# Reading the interface of a minibinder against a racemase family protein

The target is an aspartate/glutamate racemase family protein from Chelonobacter oris, and the sequence used may be only one domain of it.

Target sequence: MKTIGVIGGMSPESTALYYSKINRGVNLYLGKNHSADLLLHSVDFETIVELQKNGEWVQAGQLLAQSAVMLEKMGADGLLLAA

Starting minibinder, 94 residues: SALEKEVENYRKMFAEVLKALEGSPIAEKAGPIRFVQESEYSEKELKVVDELLDEFIMEFIINLYDYKEEEAEERRKKGGVIVIDKEKVLKRLQ

The site spans a helical face of the target from Trp57 to Glu72, a second from Ser14 to Leu30, and strand residues including Ile4 and Gly78 to Ala83. At the start, the binder's first helix lies against the first face, its short second helix sits by target Glu72 to Leu79, and its third helix covers the second face and nearby strands.

Every structure and binding outcome here comes from prediction, and none has been measured. Each variant is built on, and compared with, the current lead, which is initially the starting design.

## N9F and I61W

What happens to binding when the binder carries N9F and I61W? It is predicted to deteriorate sharply.

In the first helix, Phe9 extends Asn9's contact with target Trp57 to neighbors including Leu51 and Gln52. In the third, Ile61 packs against target Gly25, Val26 and Tyr29, whereas Trp61 finds no steady partner. The binder shifts, and its Tyr10 and Met13 leave target Trp57. Either bulky ring could be responsible.

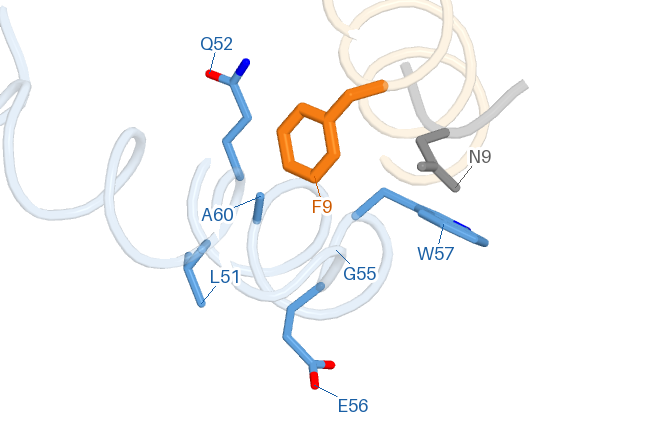
N9F near target Leu51, Gln52 and Trp57, with the old side chain gray, the new one orange and target residues blue. Only one of the repeated predictions is pictured each time, with dashes for its possible hydrogen bonds; the description keeps to bonds found in a majority of the models.

## K12E and G31L

Do K12E and G31L reduce affinity for the target? No, they raise predicted affinity, and this variant becomes the current lead.

Neither original residue has a steady contact. Glu12, in the first helix, now rests on target Val58. Leu31, in a loop, packs on target Leu80 and forms backbone hydrogen bonds with Leu79 and Leu81. Pairing with an exposed strand edge plausibly helps, though the mutations are not tested separately.

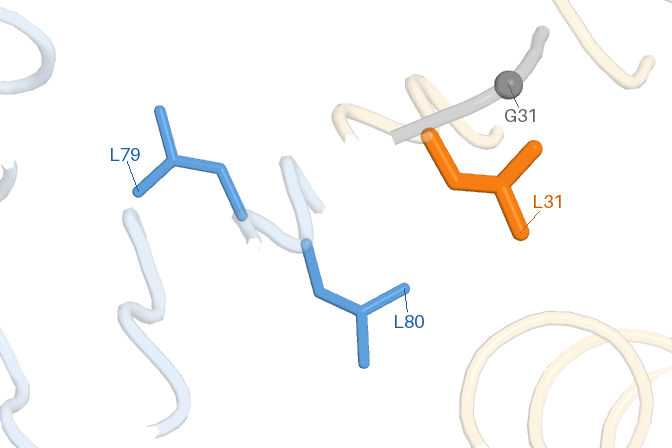
G31L beside target Leu79 and Leu80, with the old binder laid onto the new pose.

## F60V and I61M

Would F60V with I61M improve, impair or maintain binding? The pair likely impairs it.

The binder's Phe60 spans target Ile4, Gly78, Leu79 and Leu80, but the smaller Val60 reaches only Leu80. Met61 keeps isoleucine's partners, so the missing ring is the likelier cause.

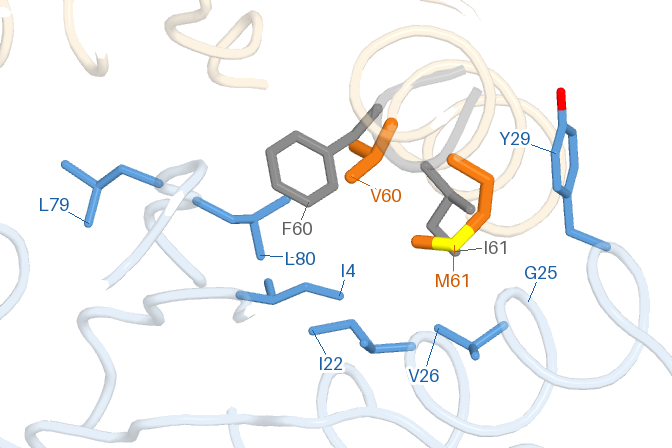
F60V and I61M among target Ile4, Val26, Tyr29 and Leu80.

## I26M and S39V

In what direction, if any, would I26M and S39V move binding? In the model it stays about where it is, and the current lead stands.

Met26, in the second helix, covers the same target residues as isoleucine, Glu72 and Ala76 to Leu79, as befits a similarly sized nonpolar side chain. Binder loop position 39 has no steady contact either way.

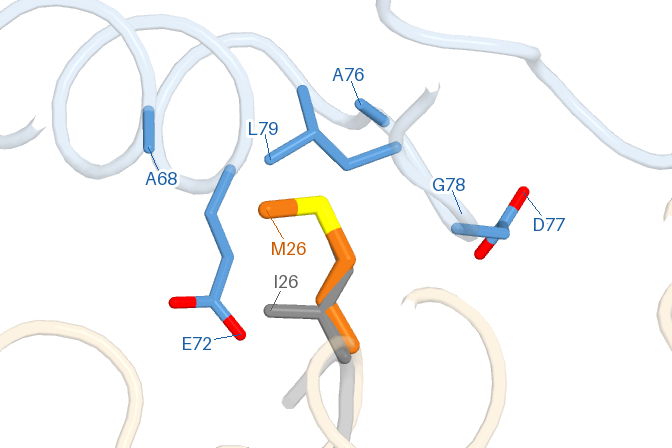
I26M against target Glu72 and Ala76 to Leu79.

## F35D, F60Y and Y65F

Is the variant with F35D, F60Y and Y65F affinity-enhancing, affinity-reducing or neutral? It is predicted to be roughly neutral and is not kept.

Asp35, on the binder's first strand, retains the backbone bond to target Ala83 and adds hydrogen bonds to Ser14 and Tyr18. Tyr60 trades phenylalanine's packing for a hydrogen bond to the target's Leu79 backbone. Phe65 still meets target Lys2, Tyr29 and Leu30, so the hydroxyl there seems dispensable. New polar bonds may offset the lost packing.

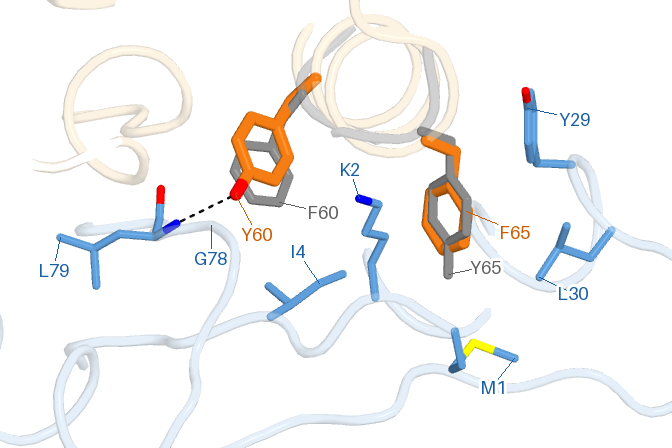
F60Y and Y65F near target Lys2, Ile4, Tyr29, Leu30 and Leu79.

## V17A and F60L

True or false: V17A and F60L would cost the binder some of its binding. True, and the predicted loss is large.

Val17, in the first helix, touches target Leu64 and Leu81; Ala17 meets Gly61 and Leu64 but falls short of Leu81. Leu60, like valine earlier, keeps only target Leu80. Both mutations thin the nonpolar contact with the target's strand, which probably explains the drop.

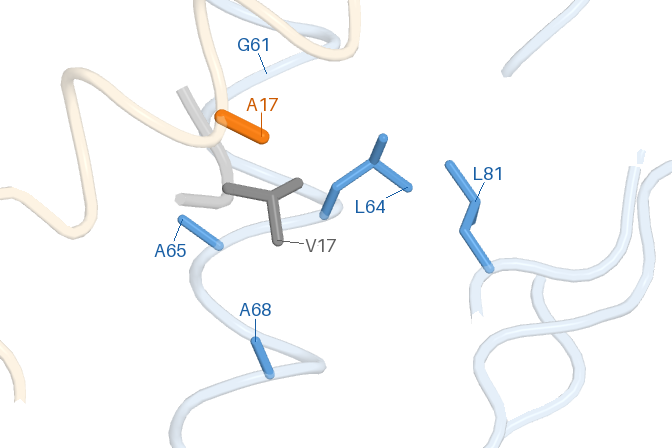
V17A near target Gly61, Leu64 and Leu81.

## K29T and Y65P

How does binding respond to K29T and Y65P? It is expected to deteriorate severely.

Thr29, in the second helix, removes a like-charge approach to target Lys2, but also loses a backbone bond to Leu79 and only grazes Asp77. Pro65 gives up tyrosine's packing on target Tyr29 and Leu30 and scarcely reaches Lys2. Proline lacks a backbone NH and may also distort the end of the third helix.

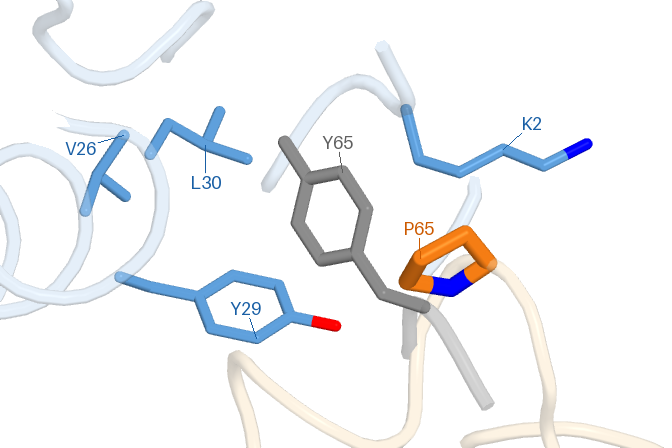
Y65P near target Lys2, Val26, Tyr29 and Leu30.

## I26M and I82R

Do I26M and I82R lower affinity? No, computed affinity rises, and both mutations pass into the current lead.

Met26 again keeps isoleucine's partners, and position 82, on the binder's second strand, has no steady target contact before or after. Elsewhere, binder Ala30 gains target Leu79, while some helix packing is lost. Since I26M made little difference alongside S39V, Arg82 may act indirectly, but the contacts do not explain the gain.

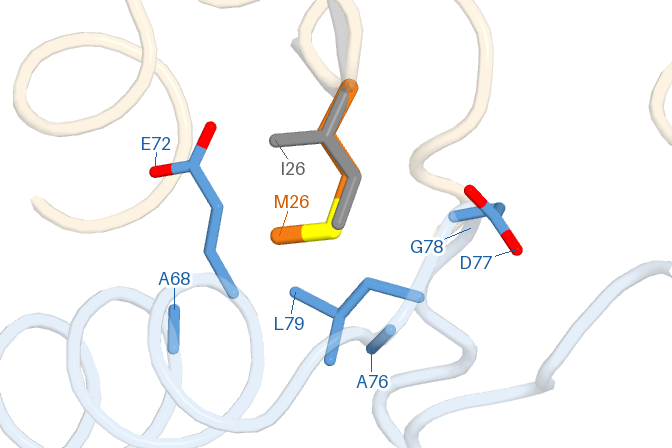
I26M beside target Glu72, Ala76, Asp77 and Leu79.

## A2S and I33V

Estimate whether A2S with I33V improves, impairs or maintains binding. It likely impairs binding.

Binder position 2 makes no steady contact in either form. Ile33, on the first strand, packs on target Leu80 and pairs backbones with Leu81 and Ala83; Val33 merely packs on Leu81. Lost pairing may explain the result, although valine has the same backbone groups and need not itself be the cause.

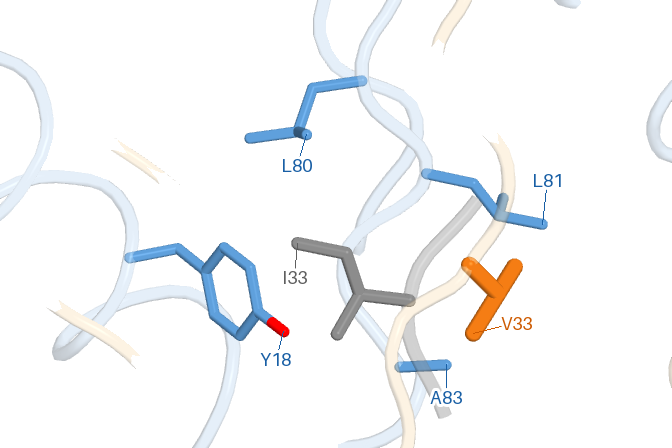
I33V near target Leu80, Leu81 and Ala83.

## M13H and D50W

Which way, if any, would M13H and D50W move binding? Downward, according to the prediction.

His13 keeps methionine's contacts with target Trp57, Ala60, Gly61 and Leu64 and adds a hydrogen bond to Gln52. Trp50, in the third helix, packs on target Leu17 and Lys21 but sacrifices aspartate's salt bridge to Lys21. Losing that charge pair, or placing a polar ring on a nonpolar patch, could outweigh the additions.

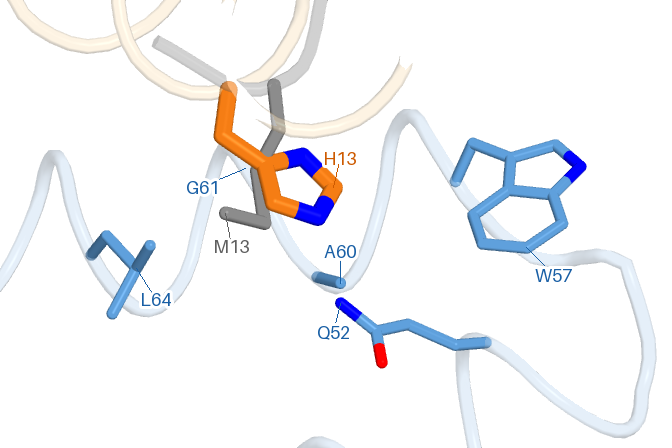
M13H among target Gln52, Trp57, Ala60, Gly61 and Leu64.

## M13V and Y65N

Classify the M13V and Y65N variant as affinity-enhancing, affinity-reducing or neutral. In the model it is affinity-reducing.

Val13 holds target Trp57 and Gly61 but misses Ala60 and Leu64. Asn65 keeps target Tyr29 and picks up Met1, while losing Lys2 and Leu30. Both replacements seem too short to cover the original surfaces.

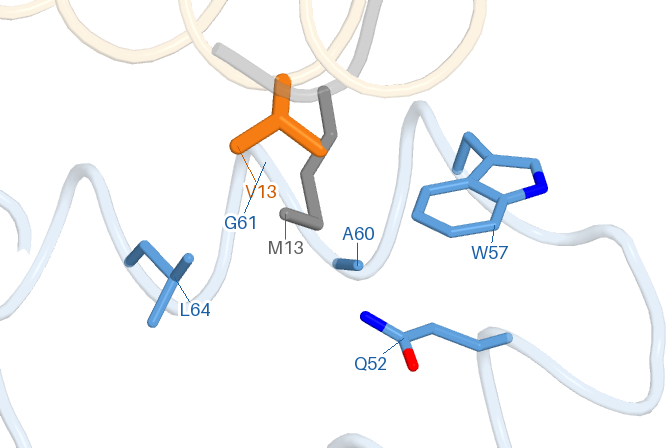
M13V near target Trp57, Ala60, Gly61 and Leu64.

## L31M and I33V

True or false: L31M and I33V would weaken binding. False; predicted binding is about the same, and the current lead stays.

Met31 preserves leucine's packing and backbone bonds. Val33 moves its packing from target Leu80 to Tyr18 and this time retains the pairing with Leu81 and Ala83. Valine therefore appears tolerable here when the pairing survives.

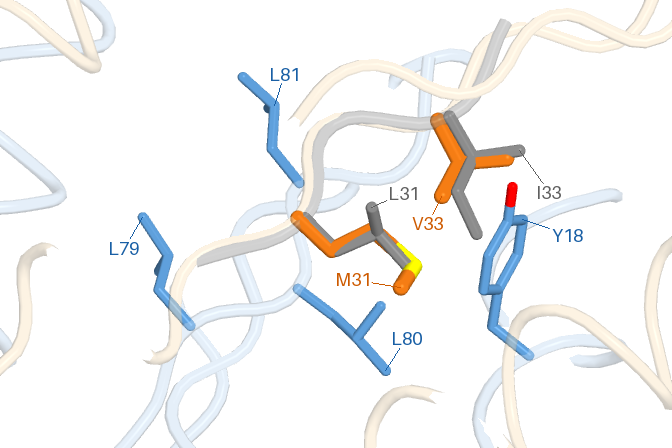
L31M and I33V beside target Tyr18 and Leu79 to Leu81.

## L21H and I61K

What becomes of binding with L21H and I61K? It is predicted to deteriorate greatly.

Leu21, in the first helix, only brushes the target, whereas His21 hydrogen-bonds to its Glu72. Lys61 bonds to the target's Gly25 backbone and still touches Tyr29, but loses Val26. The binder shifts, and its Met26 leaves target Ala76 and Asp77. A charge probably suits the nonpolar patch under position 61 poorly, though histidine may contribute.

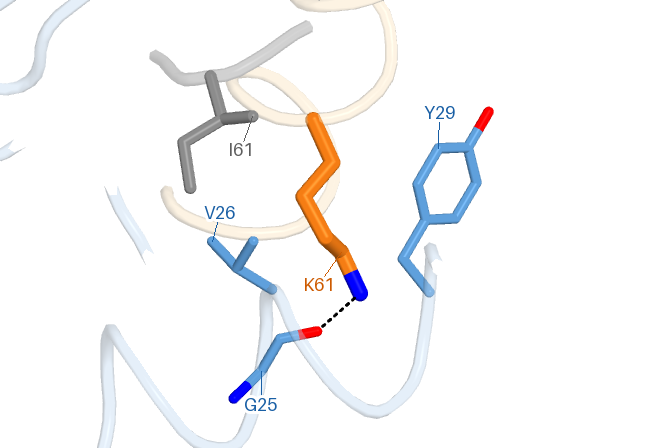
I61K near target Gly25, Val26 and Tyr29, with the old binder laid onto the new pose.

## E16T, A20W and I33M

Do E16T, A20W and I33M reduce affinity? Yes, predicted affinity falls.

In the first helix, Thr16 keeps target Gly61 and Gln62 but loses Val58, while Trp20 turns alanine's faint contact into packing on Gln62, Ala65 and Gln66. Met33 retains its backbone pairing and swaps target Leu80 for Tyr18. Binder Met13, Ala30 and Pro32 each lose a partner, so the added bulk may unsettle the fit, but no single cause stands out.

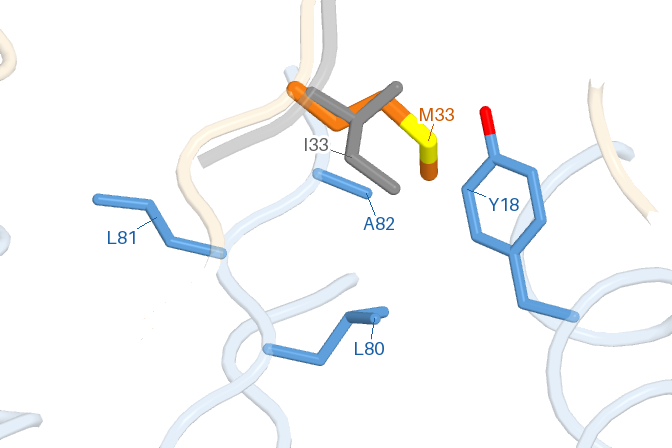
I33M near target Tyr18, Leu80 and Leu81.

## A30G, R34F and N63T

Would A30G, R34F and N63T improve, impair or maintain binding? They likely improve it, and all are carried into the current lead.

Gly30, in the loop, drops alanine's contact with target Leu79, and third-helix position 63 has no steady contact either way. Arg34 barely reaches target Ala83, but Phe34 forms the backbone bonds to Leu79 and Leu81 previously made by binder Leu31. The strand has slid: binder Val36 now pairs with target Leu81 and Ala83, and Glu38 hydrogen-bonds to target Ser14 and Tyr18. This new alignment may underlie the gain, though no mutation can be credited alone.

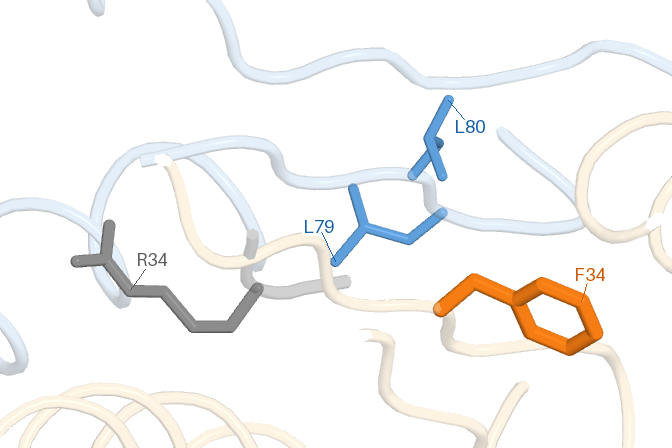
R34F beside target Leu79 and Leu80, with the old binder laid onto the new pose.

## Y10I, F14M and F35W

In what direction, if any, do Y10I, F14M and F35W push binding? The predicted direction is downward.

In the first helix, Tyr10 packs on target Trp57 and Phe14 on Leu81; neither replacement holds a steady contact. Trp35 extends phenylalanine's reach from target Leu81 to Leu64 and Ala83, apparently too little to make up for the lost rings.

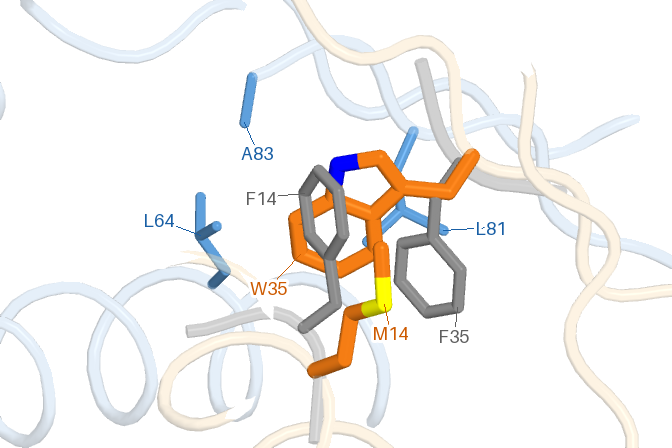
F14M and F35W around target Leu64, Leu81 and Ala83.

## M26A, L53D and I62R

Is the variant with M26A, L53D and I62R affinity-enhancing, affinity-reducing or neutral? It is computed to be affinity-reducing.

Ala26 abandons target Ala76 to Leu79 and hardly touches Glu72, which also loses its hydrogen bond from binder Ser24. In the third helix, Asp53 still meets target Tyr18 and Lys21, and Arg62 still meets Tyr29. The shortened side chain at 26 is the most visible loss, though the new charges may also matter.

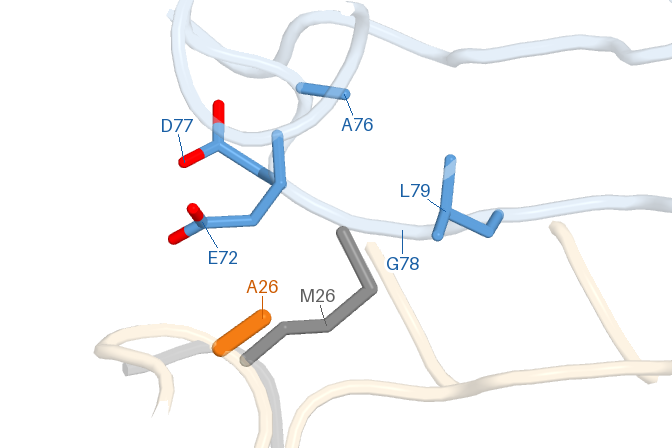
M26A near target Glu72 and Ala76 to Leu79.

## What the target wants from a binder

The best design carries K12E, I26M, A30G, G31L, R34F, N63T and I82R. It is predicted to bind far better than the start, with a confidently modelled interface.

Final sequence: SALEKEVENYREMFAEVLKALEGSPMAEKGLPIFFVQESEYSEKELKVVDELLDEFIMEFIITLYDYKEEEAEERRKKGGVRVIDKEKVLKRLQ

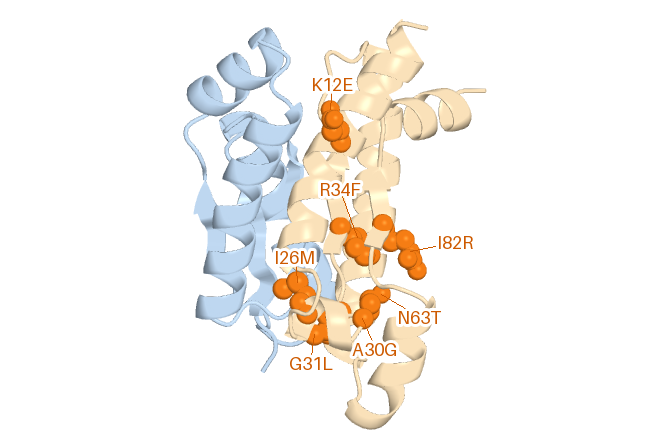
The final complex, with the target pale blue, the binder pale orange and side chains that differ from the start as orange spheres.

The predictions favor a binder strand paired with target Leu79 to Ala83, here through the backbones of Pro32, Phe34, Val36 and Glu38, with a polar side chain reaching target Ser14 and Tyr18. On the first helix, they favor aromatic rings at 10 and 14, methionine at 13 and valine at 17, covering target Trp57, Leu64 and Leu81. Binder position 26 suits methionine or isoleucine.

On the third helix, the favored pattern is aromatic at 60 and 65, with a medium-sized nonpolar residue at 61 against target Gly25, Val26 and Tyr29. Binder Asp50 and Asp54 complement target Lys21.

Because mutations come in groups, the cautions are inferences. The predictions argue against shrinking positions 13, 17, 26, 60 or 65, placing tryptophan or lysine at 61, and breaking the strand pairing. An extra hydrogen bond or a larger ring is no assurance of better predicted binding when established contacts are lost elsewhere.